# Shaping a minibinder against ribonuclease VapC

The binder covers a patch of ribonuclease VapC, from Acidobacteriota, formed by two helices and their neighboring loops. One helix presents arginine, alanine, glutamate and glutamine. The other presents arginine, tryptophan and glutamine, then runs into a charged loop.

Target sequence: MKSSLFPDVNVWLALTHNRHIHHRIAAEWFQQSDGPLFFCRFTQLGLLRLLTNEQVMGVDVLGQRAAWQAYHRWFQDERIEFHREPESPEFEQRFQELSSKASPSPKLWADAYIAAFAKTAGMTLVTFDRAFQAMTSVRATVLSADGPS

Starting design, a 72-residue helical minibinder: SDLAPYAEEILRLAREPDGEFKVGREARRIRREYRARGDPRREAAVAAYFQRVYRYLVIDGDMAGLEAFLRQ

This is the structural model for those sequences.
Amino acid sequence: MKSSLFPDVNVWLALTHNRHIHHRIAAEWFQQSDGPLFFCRFTQLGLLRLLTNEQVMGVDVLGQRAAWQAYHRWFQDERIEFHREPESPEFEQRFQELSSKASPSPKLWADAYIAAFAKTAGMTLVTFDRAFQAMTSVRATVLSADGPS
Amino acid sequence: SDLAPYAEEILRLAREPDGEFKVGREARRIRREYRARGDPRREAAVAAYFQRVYRYLVIDGDMAGLEAFLRQ
């Protein structure tokens, strides 16, 4: 049975920005995927922000309209869909549980949100970051030069 | 090769505006046909063939290489 796939912001960036250091890895995985693959509001916003950020894109930085066009072009691929944030109470509970640490961890908020989203929606998270494999109860595929794991 | 009949259609699609999405859709359609035949080795070979098409078209941007590959 096909898995519903949920790429994080950095995977969408690698797919969209052809000079990204991981573009080839992401593109090769993406071509082989059966889908469906989902954006959500968080990953849409994240991609738009990064495409318009000169520190990230360098000379390839996009204007606001061009960033929207790049986002919308993805939906010519019939596998790609938009998923609304889950409305069940379990989503916030999972987000809170995954972001609970004794010490401050500002980087954890985005990771915990994305993991809670994927878990609650029954999707497989797709990422470059091996740290997600340590998050319990979230299915994750980690992309690397050695292929998905 | 089993895939030779598709070569000209793939070239035609690759040259159209947004050709990478049109080629991708056609590649997935053809892969589904081979999957329905129930032969995993043939499906894997088809997937590898279209991986090379995608590399020429999207990763390398090499239309001449794509044409040469499709016509061998």
């Amino acid at each position: 049975m096909k898995s519903s796939l949920f790429p994080d912001v950095n995977v969408w960036l690698a797919l969209t920005h052809n000079r990204h250091i991981h573009h080839r890895i992401a593109a090769e995985w993406f071509q082989q995927s059966d889908g469906p693959l989902f954006f959500c509001r968080f990953t849409q916003l994240g991609l738009l922000r990064l495409l318009t950020n000169e520190q990230v894109m360098g000379v390839d930085v996009l204007g606001q309209r061009a960033a929207w066009q790049a986002y919308h072009r993805w939906f010519q691929d019939e596998r790609i869909e938009f998923h609304r944030e889950p409305e069940s109470p379990e989503f916030e509970q999972r987000f809170q549980e995954l972001s609970s640490k004794a010490s401050p961890s500002p980087k954890l908020w985005a990771d915990a949100y994305i993991a809670a989203f994927a878990k609650t929606a029954g999707m497989t998270l797709v990422t470059f970051d091996r740290a997600f494999q340590a998050m319990t109860s979230v299915r994750a595929t980690v992309l690397s030069a050695d292929g998905p794991s | 090769s089993d895939l030779a009949p598709y070569a000209e259609e793939i070239l035609r699609l690759a040259r159209e505006p947004d050709g990478e999405f049109k080629v991708g859709r056609e590649a997935r359609r053809i892969r589904r046909e081979y999957r329905a035949r129930g032969d995993p080795r043939r499906e894997a070979a088809v997937a590898a063939y279209f991986q090379r098409v995608y590399r020429y078209l999207v990763i390398d941007g090499d239309m001449a290489g794509l044409e040469a590959f499709l016509r061998q």

Every structure and binding outcome here is computed, and none has been measured. Mutations always refer to the binder. Each variant is made from the working design, the best one so far, and compared with it.

## 1. F21L+R35N

Both positions lie in binder helix 2. Phe21 packs against target Arg73, Trp74, Gln76 and Asp77, while Arg35 forms a salt bridge with target Asp34. Would this variant be predicted to engage the target better than the working design?

No, the working design is strongly favored. The variant has no reliable bound structure. Leucine lacks the flat ring and asparagine the charge, so either loss could be responsible.

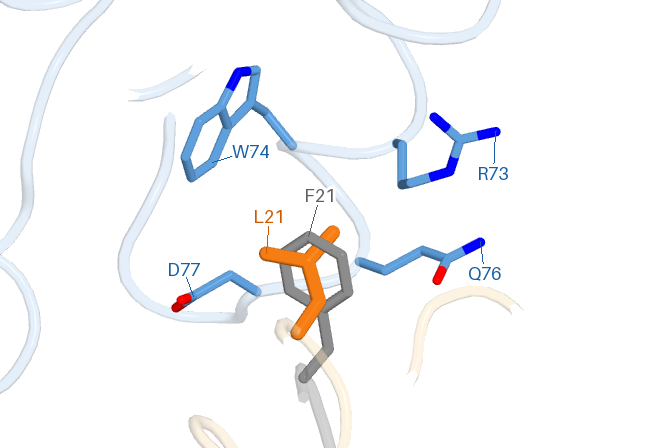
F21L beside target Arg73, Trp74, Gln76 and Asp77, with the old side chain gray, the new one orange and target residues blue. These views use one predicted model apiece and draw its polar contacts as dashes; a bond that most other predictions lack is treated as absent in the text.

## 2. R25K+Y54F+R55S

In helix 2, Arg25 hydrogen-bonds to the target's Gln76 backbone and pairs with Glu78. In helix 3, Tyr54 rests on target Ala27 and Gln31, and Arg55 pairs with target Glu28 near the like-charged Arg24. Is predicted binding worse or better?

Far worse. The binder cannot be placed with confidence. A guanidinium group, a hydroxyl and a positive charge disappear together, and their effects cannot be separated.

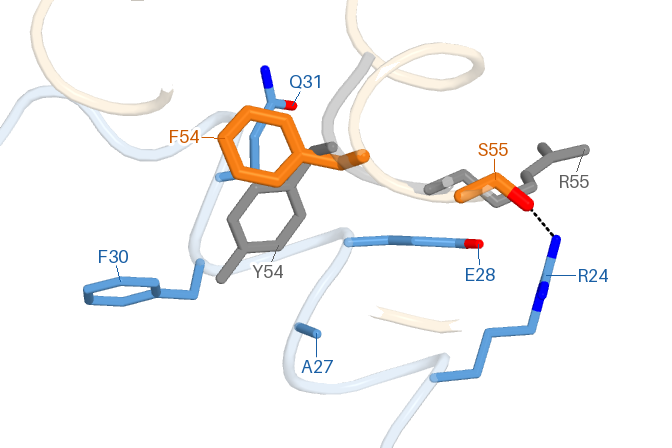
Y54F and R55S near target Arg24, Ala27, Glu28, Phe30 and Gln31.

## 3. F50W

Phe50, in helix 3, only grazes target Gln31. Is modelled binding preserved, improved or reduced with tryptophan?

Reduced. Trp50 makes no lasting target contact. Binder Arg25 also loses its salt bridge to Glu78, and binder Gln51 its hydrogen bond to the Glu28 backbone. The larger ring may disturb how the helices sit.

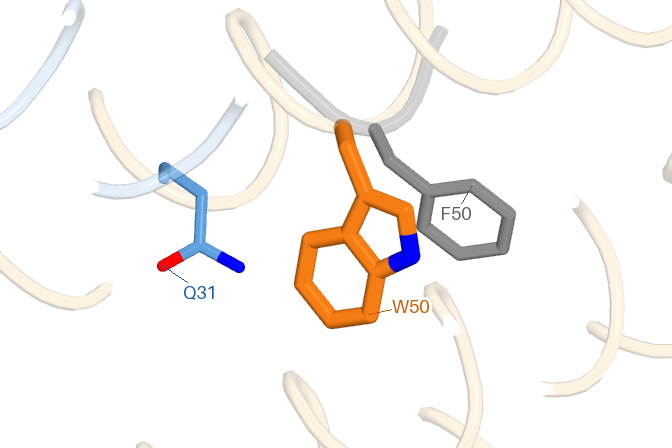
F50W beside target Gln31.

## 4. Q51A+G61Q

Gln51, in helix 3, packs on target Glu28 and Gln32, hydrogen-bonding to the backbone of the first and to the second. Gly61, in a loop, has no steady partner. True or false: these mutations would boost predicted affinity.

True, and this becomes the working design. Ala51 only brushes target Gln31 and Gln32, Gln61 brushes target Asn18, and binder Arg31 loses its bond to the Gln32 backbone. These contacts do not explain the gain, though alanine may stabilize the helix or allow a closer fit.

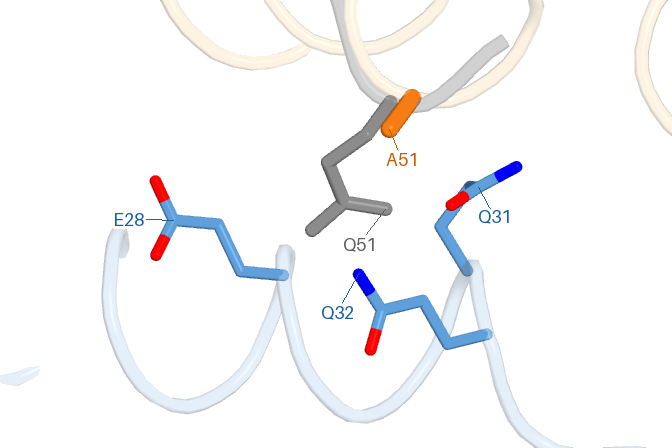
Q51A near target Glu28, Gln31 and Gln32.

## 5. Q61E

The loop residue Gln61 lightly touches target Asn18. Should Q61E be considered a predicted gain in binding?

No, it is about neutral and is not kept. Glu61 hydrogen-bonds to Asn18, but binder Glu20 loses its salt bridge to target Arg73. The two changes may offset each other.

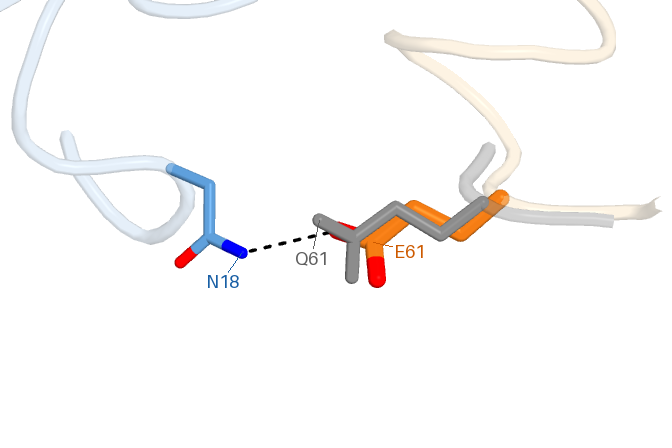
Q61E beside target Asn18.

## 6. R28H

Arg28, in helix 2, forms salt bridges with target Asp77 and Glu78 and packs on Arg79 despite their like charges. Would histidine be preferred here in the predicted complex?

No, arginine is preferred by a wide margin. No dependable binding geometry emerges. Histidine is shorter and mostly uncharged, which probably makes it a poor partner for the acidic loop.

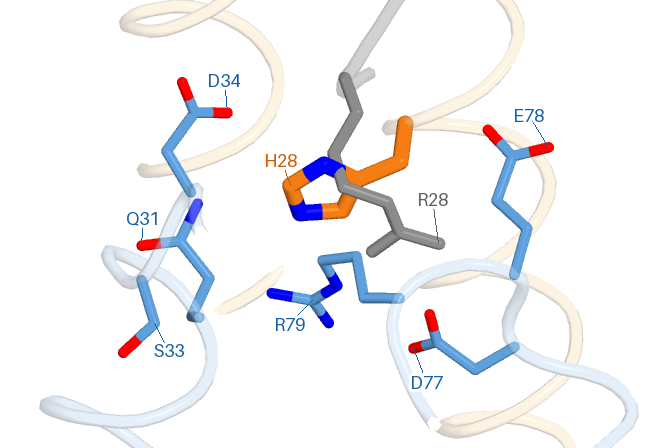
R28H with target Gln31, Ser33, Asp34, Asp77, Glu78 and Arg79.

## 7. R28T+I59T

Arg28 engages the target loop from Asp77 to Arg79, while Ile59, in helix 3, packs on target Arg24 and Ala27. Is computed binding worse or better with two threonines?

Much worse, and the binder's placement is uncertain. Threonine removes a charge at one site and hydrophobic surface at the other. Losing Arg28 may suffice, so this says little about Ile59.

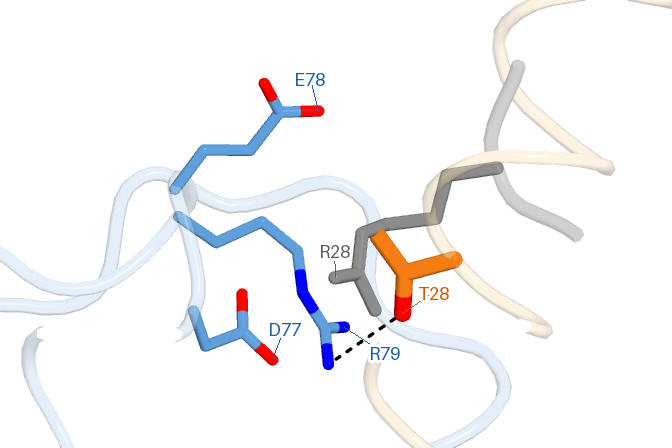
R28T near target Asp77, Glu78 and Arg79.

## 8. R28D

This mutation reverses the charge of Arg28, which faces two target acids, Asp77 and Glu78, and one base, Arg79. Is predicted binding preserved, improved or reduced?

Sharply reduced, with no trustworthy complex. Aspartate could in principle pair with Arg79, but it is short and would probably be repelled by the two acids.

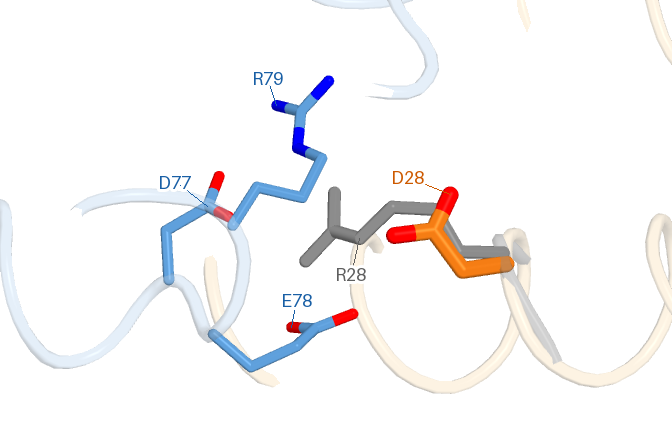
R28D laid onto the earlier design's pose, beside target Asp77, Glu78 and Arg79.

## 9. R28V

Valine puts a small hydrophobic group where Arg28 pairs with target Asp77 and Glu78 and lies against Arg79. True or false: R28V would raise the expected affinity.

False; it falls steeply, and again no convincing pose is found. Valine offers neither the reach nor the charge that this loop appears to need.

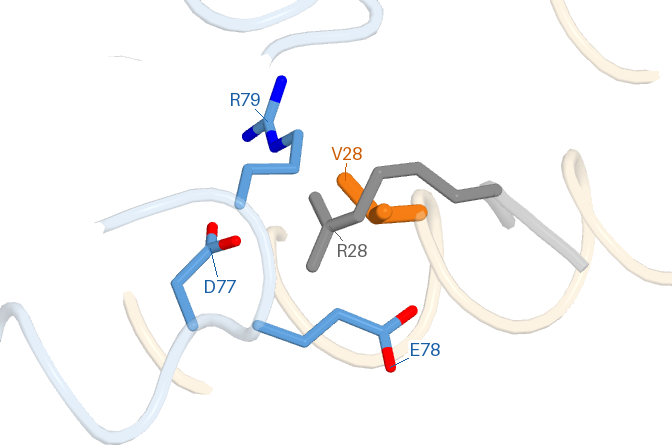
R28V near target Asp77, Glu78 and Arg79.

## 10. F50H

Phe50 still makes only glancing contact with target Gln31 from helix 3. Does F50H count as a gain in modelled binding?

Yes, and it joins the working design. His50 both packs on Gln31 and hydrogen-bonds to it, while binder Asp18 gains packing on target Arg73. A compact polar ring seems to suit the glutamine amide better than phenylalanine or the bulkier tryptophan.

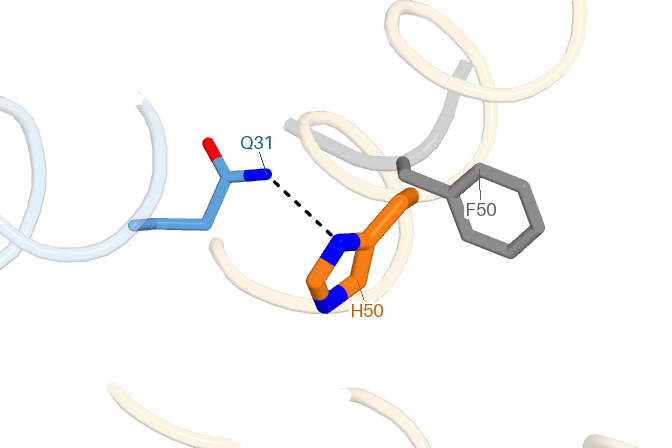
F50H beside target Gln31.

## 11. R25N+E26I+Y34F

All three positions lie in helix 2. Arg25 now hydrogen-bonds only to the backbone of target Gln76, and neither Glu26 nor Tyr34 has a steady target contact. Would the predictions prefer this variant to the working design?

Yes, and all three mutations carry forward. Asn25 hydrogen-bonds to the backbones of target Gln76 and Glu78 and packs on Glu78, although binder Arg28 gives up its Glu78 salt bridge. The short amide plausibly fits the loop backbone well. Ile26 and Phe34 stay off the target but could help the fold, so credit remains shared.

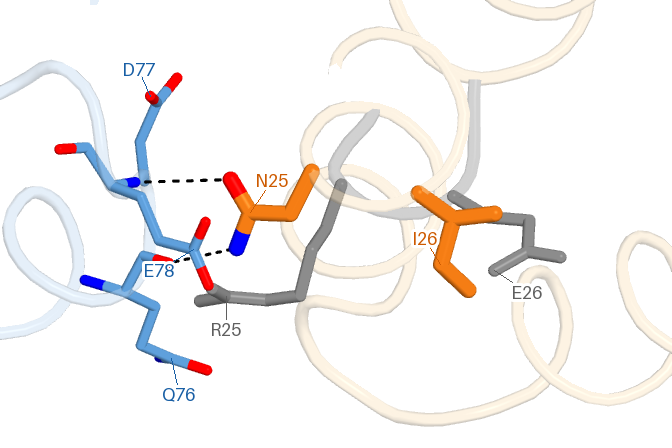
R25N and E26I near target Gln76, Asp77 and Glu78.

## 12. D18G+N25R+H50F

Asp18, in a binder loop, packs on target Arg73 and Gln76, forming a salt bridge with the first and a hydrogen bond with the second. Asn25 holds the target's Gln76 and Glu78 backbones, and His50 bonds to target Gln31. Is predicted binding worse or better after these mutations?

Far worse. Gly18 just reaches Gln76, Arg25 merely packs on Glu78, and Phe50 grazes Gln31. Polar anchors vanish at all three sites, and gains elsewhere, including salt bridges from binder Arg28 to Glu78 and Arg35 to Asp34, apparently cannot compensate.

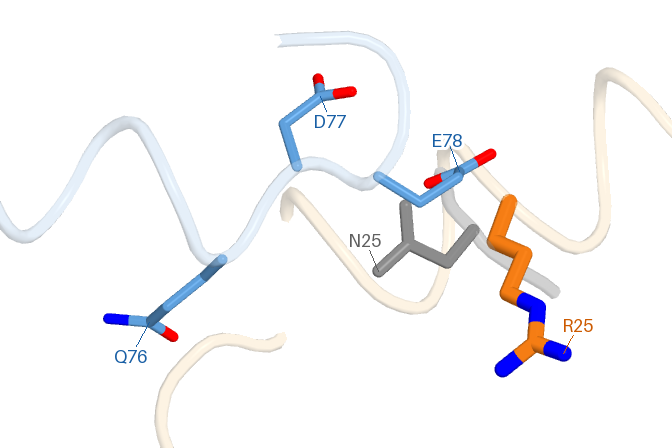
N25R beside target Gln76, Asp77 and Glu78.

## 13. F21Y+A47L

Phe21 sits against target Arg73, Trp74, Gln76 and Asp77, and Ala47, in helix 3, skims target Gln31. Is computed binding preserved, improved or reduced?

Roughly preserved, so the working design stays. Tyr21 keeps the same partners, Leu47 packs on target Gln32, and binder Arg35 pairs with target Asp34. The site seems to accept another aromatic ring, while the added contacts bring no evident benefit.

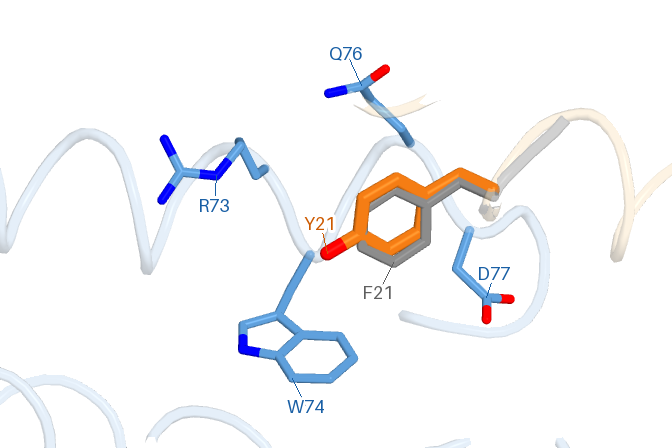
F21Y among target Arg73, Trp74, Gln76 and Asp77.

## 14. F21M

Methionine replaces the Phe21 ring that packs on target Arg73, Trp74, Gln76 and Asp77. True or false: F21M would increase predicted affinity.

False; it goes down. Met21 touches the same residues, and binder Tyr54 even gains a hydrogen bond to the target's Ala27 backbone. The contacts alone do not explain the drop, but a rigid, flat ring probably fits better than a flexible chain.

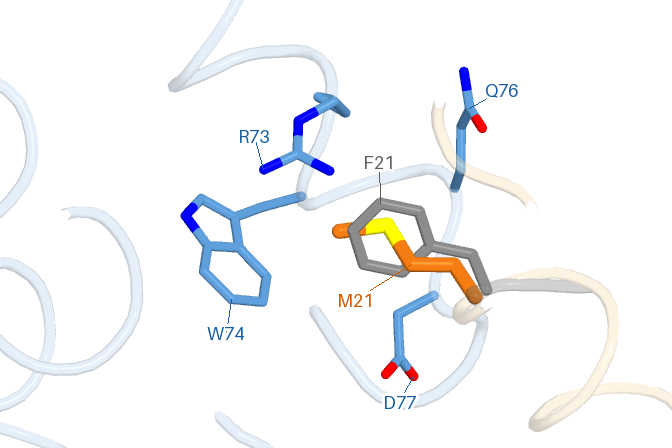
F21M among target Arg73, Trp74, Gln76 and Asp77.

## 15. R28A

In the current working design, Arg28 pairs with target Asp77 and packs on Arg79. Should R28A be considered a predicted gain in binding?

No, it is a large loss. Ala28 has no steady target contact, and binder Ile59 stops packing on target Glu28. Binder Arg35 gains a salt bridge to target Asp34, but binder Glu43 also approaches that acid. Every replacement tried at position 28 is shorter and lacks arginine's full positive charge, suggesting that reach, charge or both are needed.

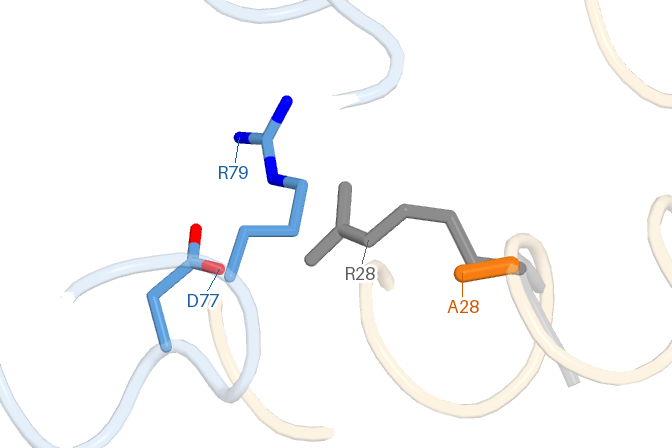
R28A near target Asp77 and Arg79.

## 16. Y54H

Tyr54 lies across target Ala27 and Gln31 from helix 3. Would the histidine variant be favored for engaging the target?

No, the working design is predicted to bind better. His54 keeps both partners, so the reason is not obvious. Its smaller, more polar ring may cover the alanine less effectively.

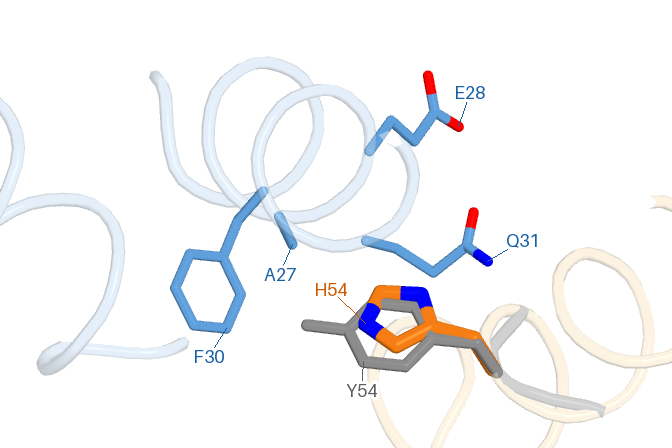
Y54H with target Ala27, Glu28, Phe30 and Gln31.

## 17. Q61G

This mutation restores the starting glycine in place of Gln61, which brushes target Asn18. Is modelled binding worse or better?

Neither; it is about level, and Gln61 stays. Gly61 has no steady target contact. With glutamine, glutamate and glycine performing similarly, the earlier gain from Q51A+G61Q probably owes more to Ala51, though that mutation is never tested alone.

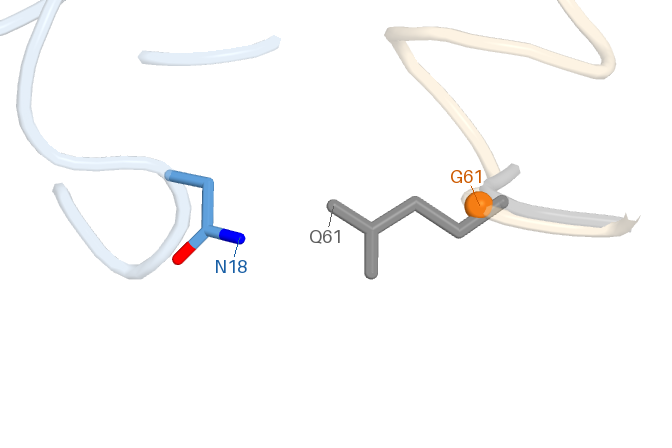
Q61G beside target Asn18.

## 18. D18K

The loop residue Asp18 packs on target Arg73 and Gln76, pairing with the arginine and hydrogen-bonding to the glutamine. Is expected binding preserved, improved or reduced with lysine?

Greatly reduced. Lys18 still packs on Arg73 but makes neither polar bond. Elsewhere, binder Tyr54 gains a bond to the target's Ala27 backbone, while Ile59 loses its packing on Ala27. Losing the carboxylate and placing a positive charge beside arginine likely explain the decline.

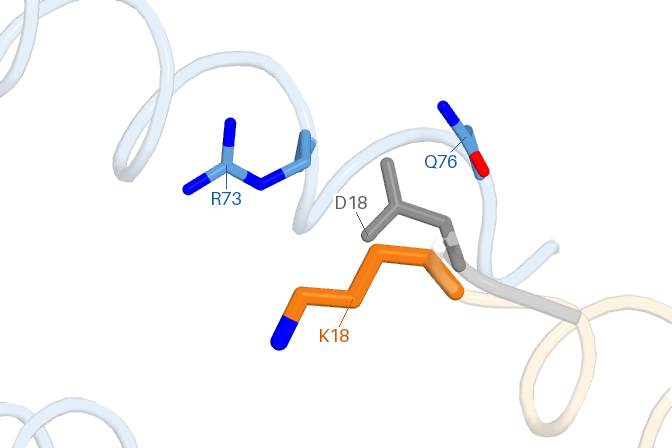
D18K beside target Arg73 and Gln76.

## 19. N25R+H50F+Q61N

Asn25 bonds to the target's Gln76 and Glu78 backbones, His50 bonds to target Gln31, and Gln61 lightly touches target Asn18. True or false: this combination would boost computed affinity.

False; it drops a long way. Arg25 keeps only the Gln76 backbone bond, Phe50 makes slight contact with Gln31, and Asn61 still brushes Asn18. Binder Arg28 and Arg35 gain salt bridges, while binder Arg31 loses one and Asp18 stops packing on Arg73. Since position 61 appears tolerant, the reversions at 25 and 50 are the likelier cause, though their shares are unknown.

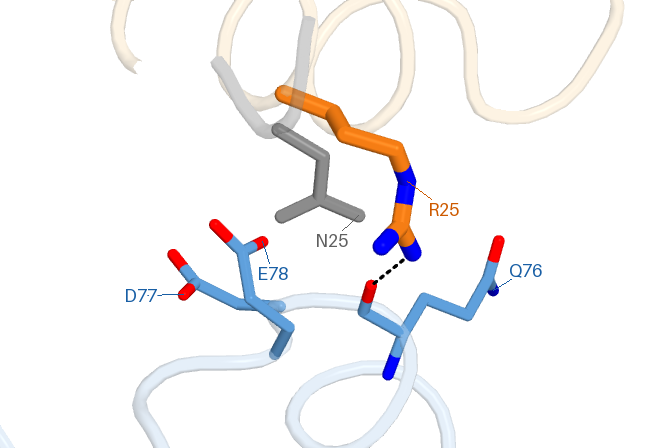
N25R near target Gln76, Asp77 and Glu78.

## What this target wants from a binder

The best design overall is variant 11, which carries R25N+E26I+Y34F+F50H+Q51A+G61Q. It is predicted to bind far better than the starting design, with a confidently modelled interface.

Final sequence: SDLAPYAEEILRLAREPDGEFKVGNIARRIRREFRARGDPRREAAVAAYHARVYRYLVIDQDMAGLEAFLRQ

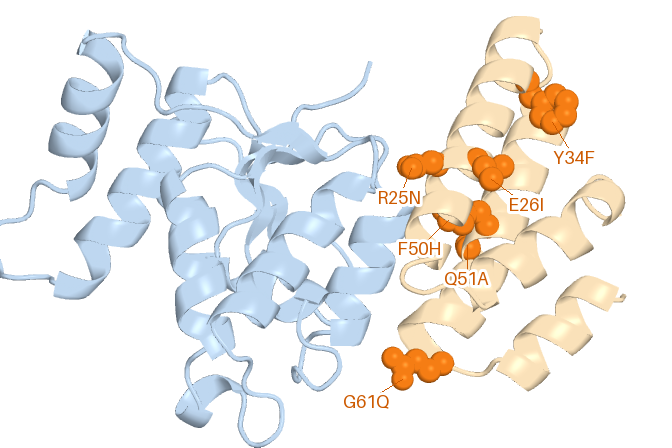
The final complex, with the target pale blue, the binder pale orange and side chains that differ from the start shown as orange spheres.

Around the target's Arg73 to Arg79, the predictions favor an aspartate at binder position 18 for Arg73 and Gln76, an aromatic ring at 21 against Trp74 and its neighbors, and arginine at 28 reaching Asp77. They also favor asparagine at 25 for the loop backbone, although that evidence comes only from combined mutations.

On the other target helix, they favor histidine at binder position 50 for Gln31, tyrosine at 54 over Ala27 and Gln31, and probably a small residue at 51. Binder Ile59 adds packing, and binder Arg55, Asp60 and Arg31 pair with target Glu28, Arg24 and Asp34, respectively, but none of these is tested alone. Position 61 appears flexible in its requirements.

The predictions disfavor shorter, neutral or acidic side chains at 28, lysine at 18, methionine at 21, tryptophan at 50 and histidine at 54. Extra salt bridges to target Asp34 or Glu78 do not appear to make up for losing the central contacts.